# Binding the strands and loops of Gar1 with a nanobody

How does a binder grip a surface where greasy and charged side chains lie side by side? Covering the greasy ones releases water, which is favorable, but burying a charge or a backbone polar group is costly unless it finds a new partner. That is the problem posed by this site on Gar1, a protein of the H/ACA RNA-protein complex, here from Nitrososphaerota.

The target sequence: MTCMSSARRRLKRLGKVRGIVERSLILEGEMIPELGEKVYDSKMSEVGRVLSVFGPTNRFFIEVSLSRDARYEEGTPLYILEEKRGRRDTRRSSR

The starting nanobody: AVQLQASGGGFVQPGGSLRLSCAASGFTVDSAYMGWFRQAPGKEREFVSYIFRRASQTYYEDSVKGRFTISRDNSKNTVYLQMNSLRAEDTATYYCAADIPRSSGSFLQYELYWGQGTQVTVSS

This is the structural model for those sequences.
């Protein structure tokens, strides 16, 4: 098994920075993420994790809990990593 | 029970000003993302502004930026929208919105509440 054989990963647009609250970035959302998902900048540097989603479905916003004191200009796009192979490892059926 | 009471709408000439109020009960406005949306006849309800929870940070739709100012008065549990340099295209029913957080383990889930609308009509 080669350690260099990994699933393909791509940056997918999550949203654009619109502000900051305490230690969270507020993004204007472009897709609905999973809570706790790692968030990256365009250089694949980890920014933080998705804390919550708010607002109506046709104009929603995403709170990203920052890993450190980081500053991003309004309008900066942020991303999630999306693997093109397989589904998420959550197969629990909800009853 | 959560209630949002929007008021302050009316008729105004182009270039005029109005101040909308959104009095809240059942939660503290400081704990929520508070916002204004508007809807013109035959159109979808569109975002106008948010003021962020526990902060003075605000965000505006591009078409109102520089003309409208959202603010919060925690002592009155009320959010305002100061609308200046009004234009005919600002004519709409304006709605106050609150995204109220509820804890869910290590994450927050928000419930969205709407107030009744208040009519703003900008016409000569």
């Amino acid at each position: 098994m080669t350690c260099m054989s990994s699933a393909r990963r791509r940056l997918k647009r999550l949203g654009k920075v619109r502000g900051i609250v305490e230690r969270s970035l507020i993004l204007e959302g472009e897709m609905i993420p999973e809570l706790g998902e790692k968030v990256y900048d365009s250089k694949m540097s980890e920014v933080g994790r998705v804390l919550s989603v708010f607002g109506p479905t046709n104009r929603f916003f995403i709170e990203v809990s920052l890993s450190r004191d980081a500053r991003y200009e309004e309008g900066t796009p942020l991303y999630i990593l999306e693997e093109k192979r397989g589904r998420r490892d959550t197969r629990r059926s909800s009853r | 029970a959560v209630q949002l009471q929007a008021s302050g709408g009316g008729f105004v000439q182009p270039g005029g000003s109005l101040r909308l109020s959104c009095a809240a009960s059942g939660f503290t406005v400081d704990s929520a993302y508070m916002g204004w949306f508007r809807q013109a006849p035959g159109k979808e309800r569109e975002f106008v502004s948010y003021i962020f929870r526990r902060a003075s940070q605000t965000y505006y739709e591009d078409s109102v930026k520089g003309r409208f100012t959202i603010s919060r008065d925690n002592s009155k549990n009320t959010v305002y929208l100061q609308m200046n340099s009004l234009r005919a295209e600002d004519t709409a029913t304006y709605y106050c919105a609150a995204d109220i957080p509820r804890s869910s383990g290590s994450f927050l889930q928000y419930e969205l509440y709407w107030g009744q609308g208040t009519q703003v009509t900008v016409s000569s």

All the structures and binding effects we discuss come from computer prediction, and none from a laboratory measurement. Residues are numbered sequentially along each chain rather than by an antibody scheme. Every swap is in the nanobody, and each mutant is built from, and compared with, the best design so far.

## CDR3 and the loops of the target

We begin with D99S. The binder's Asp99, in CDR3, rests against target Phe54 and hydrogen-bonds to the backbone of Gly55. The mutant is predicted to bind far more weakly, with no reliable placement on the target. Serine is shorter and uncharged, so it probably cannot keep that backbone bond.

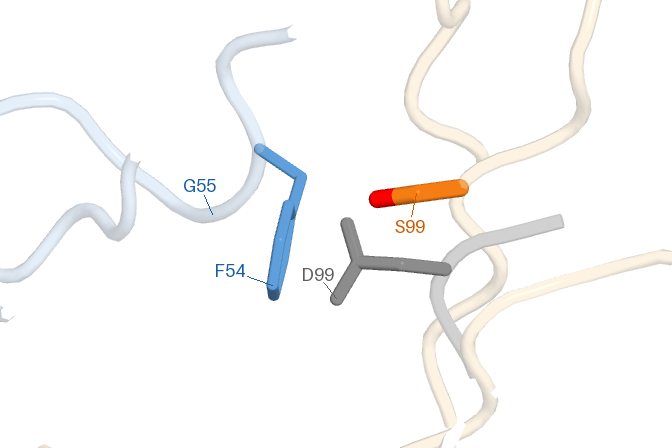
D99S beside target Phe54 and Gly55, with the old side chain in gray, the new one in orange and target residues in blue. Here and below, any dashes link polar atoms that lie close in one sampled model; a bond that most other predictions lack is treated as absent in the text.

Further along CDR3, F107E replaces a ring lying against target Leu35 and Gly36. Predicted binding is about the same. The glutamate finds no lasting partner, while elsewhere the binder's Arg53 gains a salt bridge to target Glu22. Either the ring contributes little or the new bridge offsets its loss.

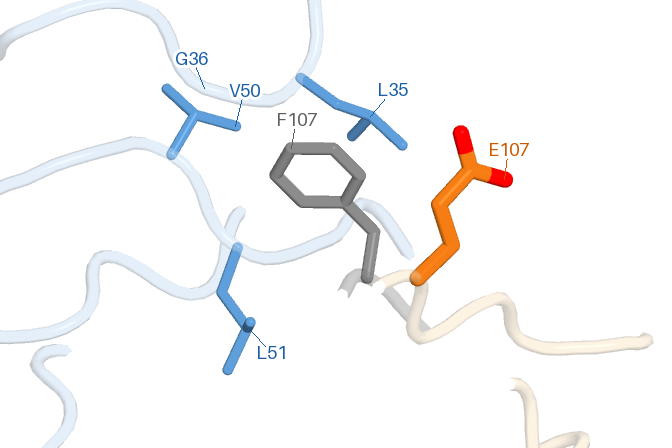
F107E near target Leu35, Gly36 and Leu51.

Now we pair F107N, at that same ring, with L112V, which shortens a CDR3 leucine touching target Pro56. The predicted effect is negative, and the position of the nanobody becomes uncertain. Trimming two nonpolar contacts at once may be too much, though we cannot separate the swaps. We keep the starting design.

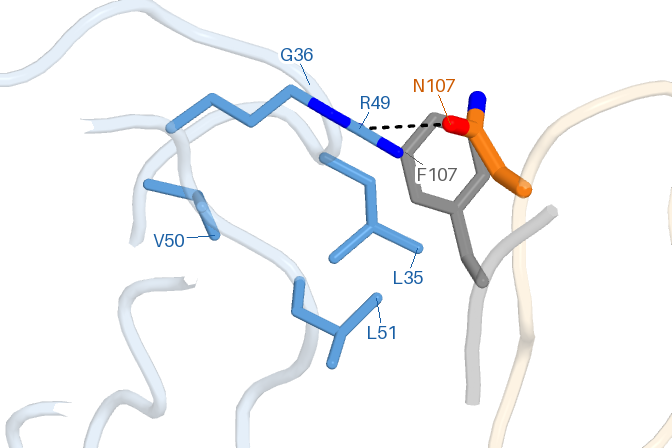
F107N near target Leu35, Gly36 and Leu51.

## CDR3 along the target strand at Ser52

The next mutant combines A55S in CDR2 with S106T, Y110S and L112I in CDR3. Binder Ala55 has no stable contact, Ser106 grazes target Leu51, and Leu112 meets target Pro56. Binder Tyr110 covers target Ser52, Phe54 and Glu63, hydrogen-bonding to the glutamate. This mutant is predicted to bind more tightly and becomes the best design so far.

Ser55 now touches target Val21, and Ile112 reaches target Gly55 as well as Pro56, whereas Thr106 and Ser110 only brush the surface. Among other shifts, binder Leu108 gains a backbone-to-backbone hydrogen bond with target Leu51, and binder Tyr33 bonds to target Ser52. These gains may outweigh the missing tyrosine, but no single swap can take the credit.

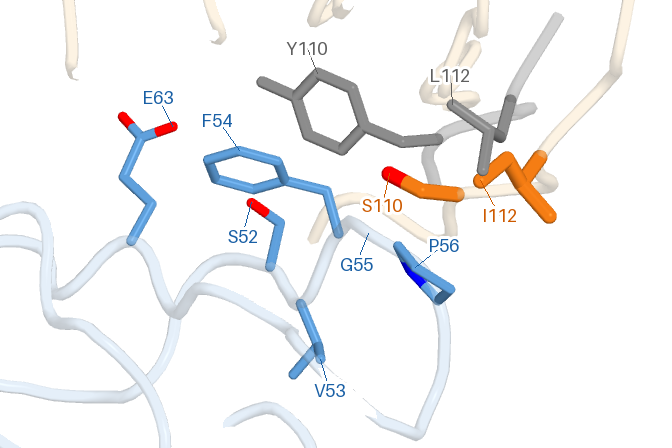
Y110S and L112I along target Ser52 to Pro56, with Glu63 nearby.

S110Y and I112L then reverse two of those swaps, at the serine skimming target Ser52 to Phe54 and the isoleucine on target Gly55 and Pro56. The predicted effect is positive. Tyr110 recovers its packing and its bond to target Glu63, and Leu112 touches only target Pro56. Tyrosine plausibly suits this spot because it offers a ring to the aromatic neighbor and a hydroxyl to the acidic one, although the leucine may contribute too. We carry this mutant forward, which leaves just A55S and S106T as changes from the start.

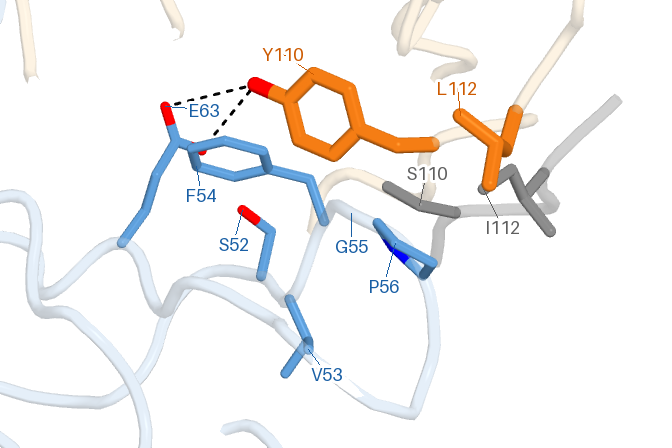
S110Y and I112L with target Ser52, Phe54, Pro56 and Glu63.

## Around target Glu22, Phe54 and Glu63

In CDR2, R54F replaces an arginine in glancing contact with target Glu22. The mutant is predicted to bind more weakly. The new ring grazes the same glutamate, and the binder's neighboring Arg53 loses both its salt bridge to target Glu22 and its contact with Val21. A positive charge may help hold this loop near the acidic side chain.

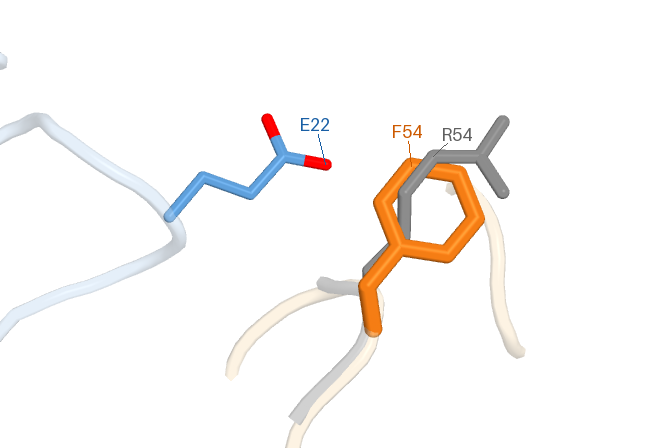
R54F beside target Glu22.

Y33N takes us to CDR1, where Tyr33 lies against target Ile26, Phe54 and Glu63 and hydrogen-bonds to the last. Here the predicted effect is strongly negative. Asparagine keeps only the Phe54 contact, and binder Gln57 stops packing against target Ile20. The small amide seems unable to span the nonpolar patch and reach the acid.

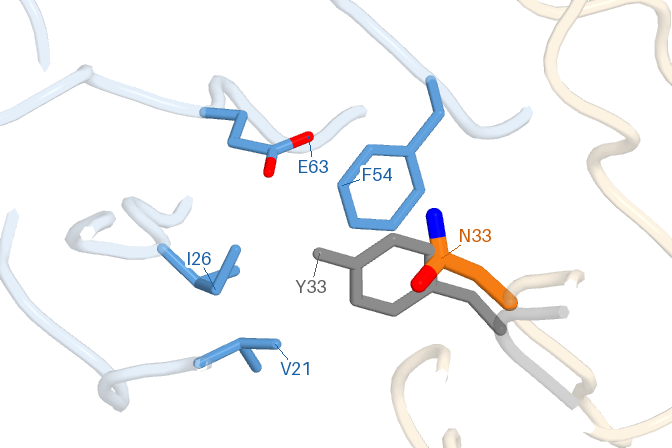
Y33N among target Val21, Ile26, Phe54 and Glu63.

Two other tyrosines change in Y50T with Y110K. Tyr50, in CDR2, sits against target Phe54 and Phe61, while Tyr110 covers target Ser52, Phe54 and Glu63. Predicted binding is far weaker, and no dependable bound arrangement emerges. Lysine could in principle pair with Glu63, but that apparently does not make up for removing two rings from around Phe54.

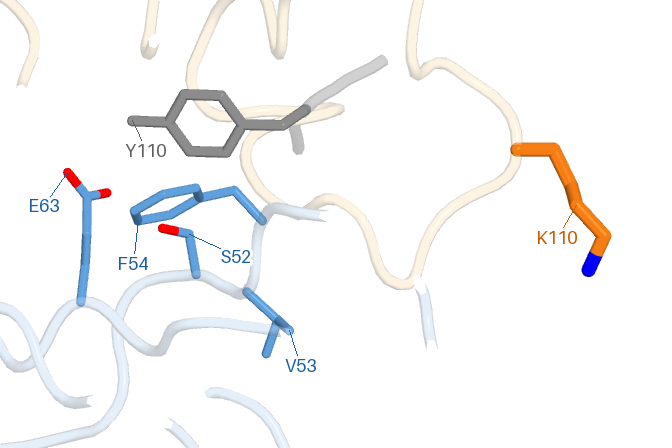
Y110K, laid onto the earlier design's pose, with target Ser52, Phe54 and Glu63.

Consider R53F, D99S, L108M and Y110N together. Binder Arg53 touches target Val21 and forms salt bridges with Glu22 and Glu63, and binder Leu108 packs and pairs backbones with target Leu51. Binder Asp99 and Tyr110 both touch target Phe54, bonding to Gly55 and Glu63 respectively. This mutant is predicted to bind much more weakly, and it cannot be placed with confidence. D99S was very costly alone in the starting design and may suffice as an explanation, so we learn little about the other swaps.

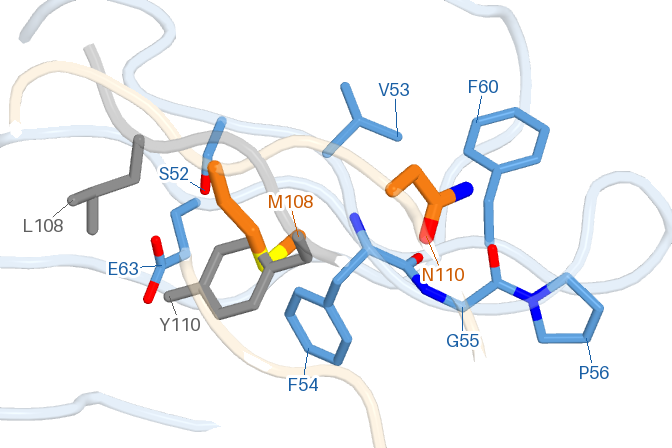
Y110N and L108M, laid onto the earlier design's pose, near target Ser52 to Pro56 and Glu63.

## The flanks of the site and the Gly55 loop

Y59N comes with F107Y. In CDR2, Tyr59 lies against target Arg18, Glu28 and Phe61 and hydrogen-bonds to both charged residues; binder Phe107 touches target Leu35, Gly36 and Leu51. The pair has a negative predicted effect. Asn59 still touches Arg18 and Phe61 but trades the old bonds for one to target Arg59, and binder Tyr50 slips off target Phe54. Because Tyr107 keeps the phenylalanine's contacts, Y59N is the likelier cause.

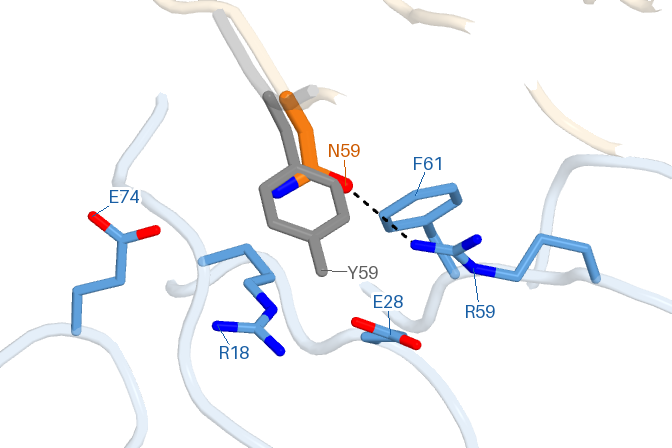
Y59N with target Arg18, Glu28, Arg59 and Phe61.

With Y33H and D99T, we alter two binder residues that touch target Phe54, one bonded to target Glu63 and the other to the Gly55 backbone. The prediction is for much weaker binding, with no trustworthy arrangement to inspect. Threonine, like serine, may be a poor substitute for the carboxylate, and histidine may add to the cost.

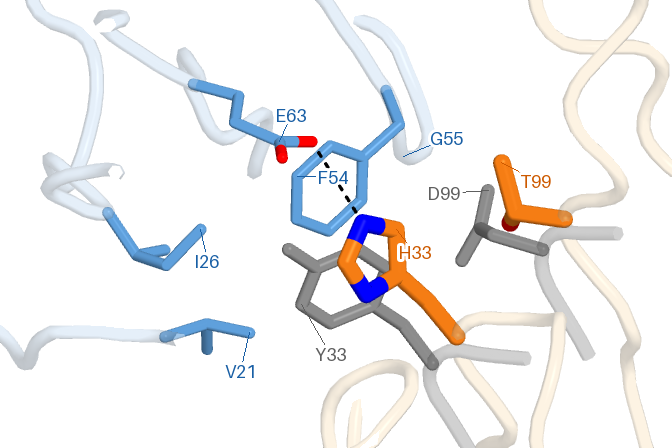
Y33H and D99T near target Ile26, Phe54, Gly55 and Glu63.

Next come R53K, S55L, D99W and L112Y. Binder Arg53 bridges target Glu22 and Glu63, Ser55 brushes target Val21, Asp99 bonds to target Gly55, and Leu112 rests on target Pro56. Their joint predicted effect is strongly negative. Leu55 packs against Val21, and Trp99 spreads over target Phe54, Gly55 and Pro56, but the backbone bond is gone. Lys53 makes neither salt bridge, and Tyr112 has no lasting contact. Added bulk appears not to repay the lost interactions.

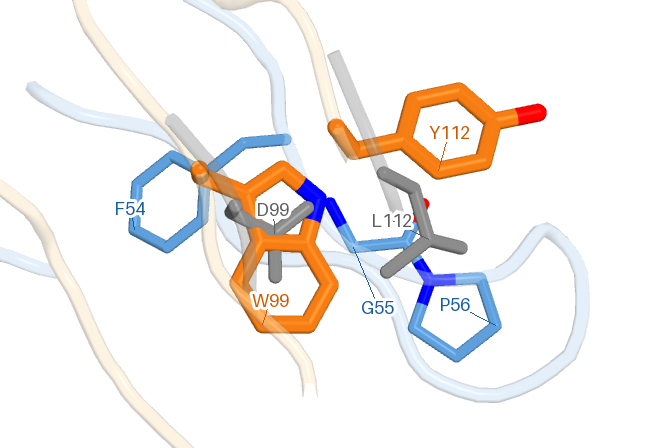
D99W and L112Y beside target Phe54, Gly55 and Pro56.

## CDR1 and CDR2 over the target strands

Q57F changes a CDR2 glutamine that touches target Ile20 and hydrogen-bonds to its backbone. The mutant is predicted to bind more weakly. The ring settles against target Arg18 and Gly19 instead. Phenylalanine has no polar group to offer the backbone, which probably accounts for the loss.

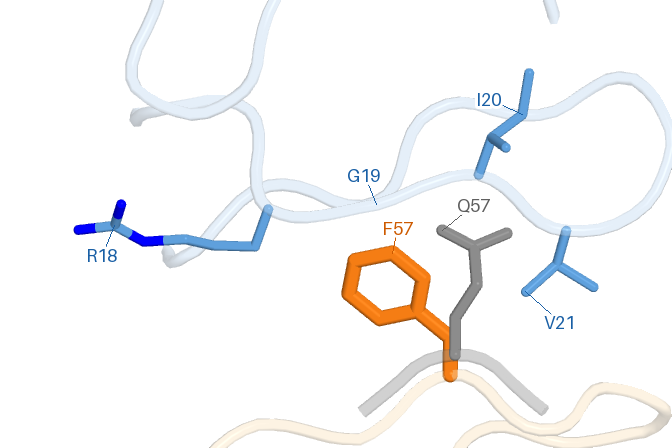
Q57F along target Arg18 to Val21.

Now take Y33H, R54N, Y59M and F107Y. Binder Tyr33 bonds to target Glu63, Arg54 grazes target Glu22, Tyr59 bonds to target Arg18 and Glu28, and Phe107 covers the patch around target Leu35. Predicted binding is essentially unchanged, and we keep the best design so far.

Underneath, much moves. His33 touches only target Phe54, Asn54 still grazes Glu22, and binder Arg53 loses its salt bridges. In exchange, Met59 lies against target Arg18, Ile26 and Phe61, Tyr107 adds target Val50, and binder Asp62 forms a salt bridge with Arg18. Gains and losses seem to cancel.

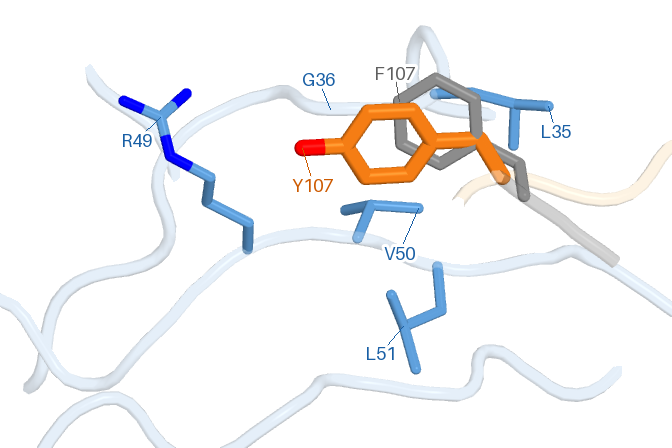
F107Y with target Leu35, Gly36, Val50 and Leu51.

What about Y33H alone, at the tyrosine spanning target Ile26, Phe54 and Glu63? The predicted effect is negative. Histidine keeps the Phe54 contact and the bond to Glu63 but no longer packs against Ile26 or Glu63, and binder Arg53 loses its bridge to target Glu22. This suggests that tyrosine's size matters beyond its hydrogen bond, and that the other swaps in the previous mutant compensate.

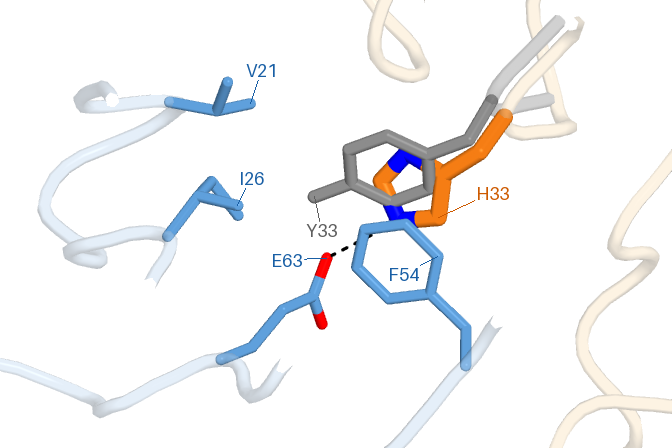
Y33H among target Val21, Ile26, Phe54 and Glu63.

F52W enlarges a CDR2 ring that rests on target Val21 and Ile26. This mutant is predicted to bind more tightly, and it becomes the best design so far. Tryptophan keeps both contacts and adds target Arg18, Phe54 and Phe61. Its broader ring probably fills space between the aliphatic and aromatic parts of the site, without sacrificing a hydrogen bond.

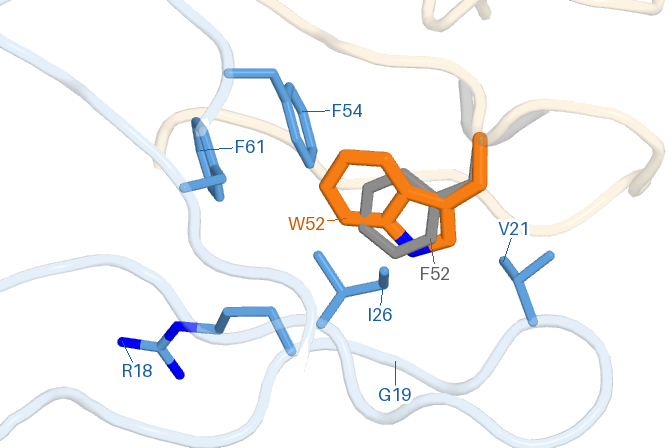
F52W with target Arg18, Val21, Ile26, Phe54 and Phe61.

## The target backbone and the Leu35 patch

With Trp52 in place, D99N turns the acid that touches target Phe54 and bonds to Gly55 into an amide. Binding is predicted to be weaker. Asparagine makes the same contacts, so they do not explain the result. One possibility is that a charged carboxylate accepts the backbone hydrogen bond more strongly.

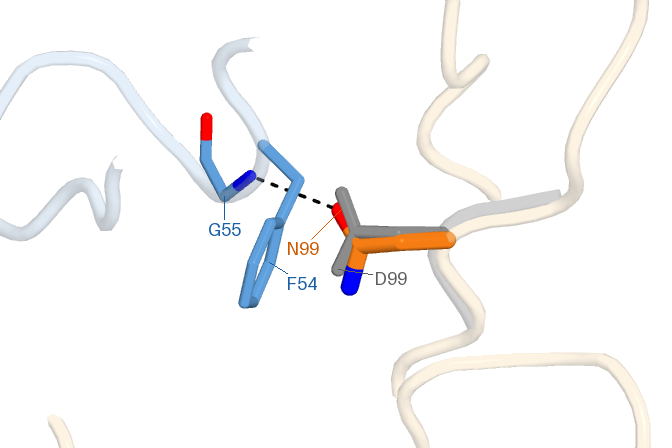
D99N beside target Phe54 and Gly55.

Q57F with F107R replaces the glutamine bonded to target Ile20 and the ring on target Leu35, Gly36 and Leu51. The predicted effect is large and negative. Phe57 touches Ile20 without the hydrogen bond, and Arg107 merely skims Leu35. Q57F alone cost less, though before Trp52 was present, so arginine probably adds a penalty at this nonpolar patch.

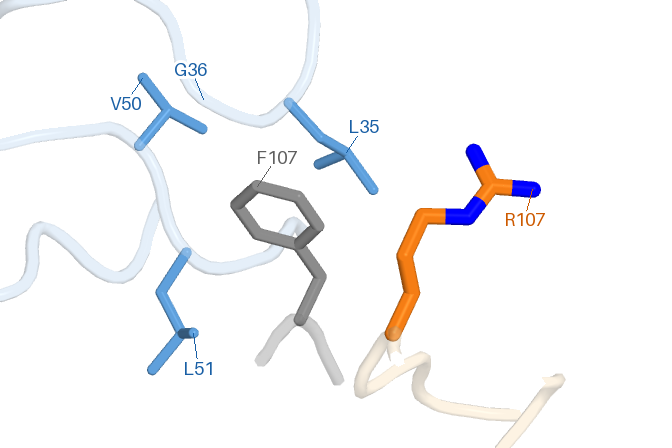
F107R near target Leu35, Gly36, Val50 and Leu51.

## The whole interface

The best design overall is the F52W mutant, which also carries A55S and S106T. It is predicted to bind far more tightly than the start, and its interface is modelled with confidence.

Its sequence: AVQLQASGGGFVQPGGSLRLSCAASGFTVDSAYMGWFRQAPGKEREFVSYIWRRSSQTYYEDSVKGRFTISRDNSKNTVYLQMNSLRAEDTATYYCAADIPRSSGTFLQYELYWGQGTQVTVSS

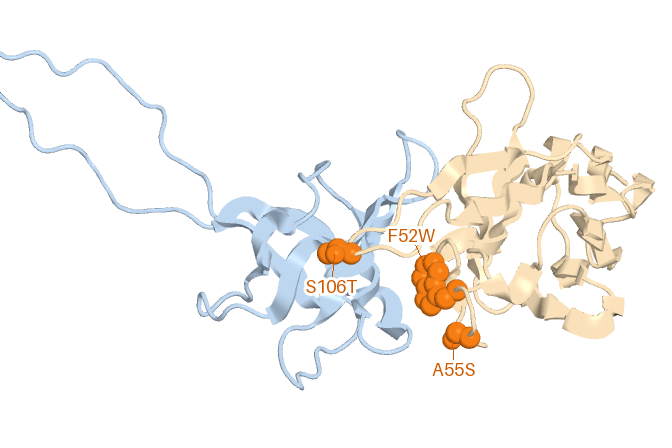
The final complex, with the target in pale blue, the binder in pale orange and the side chains from F52W, A55S and S106T as orange spheres.

So what does this target want? The predictions favor aromatic side chains over the target's Ile26, Phe54 and Phe61, with tryptophan at binder position 52 and tyrosines at 33, 50, 59 and 110. Binder Tyr33 and Tyr110 also hydrogen-bond to target Glu63, as Tyr59 does to target Arg18 and Glu28. The evidence is cleanest at 33 and 52, since the others change only in combinations, some of which tolerate Met59 or Ser110.

Around those rings, the predictions favor specific polar partners: binder Asp99 and Gln57 for the target backbone at Gly55 and Ile20, and binder arginines at 53 and 54 near the target's glutamates. Binder Ser55 and Thr106 are favored as a pair. Binder Leu108 pairs backbones with target Leu51, while Leu112 joins framework Phe37 and Trp114 around target Pro56. Position 107 is more permissive, accepting glutamate, although arginine looks risky.

The swaps to avoid, by these predictions, are replacing binder Asp99 even with its amide, shrinking Tyr33, and trading Gln57 or Arg54 for a greasy ring. Extra bulk is favored where it extends the packing and leaves the polar partnerships intact.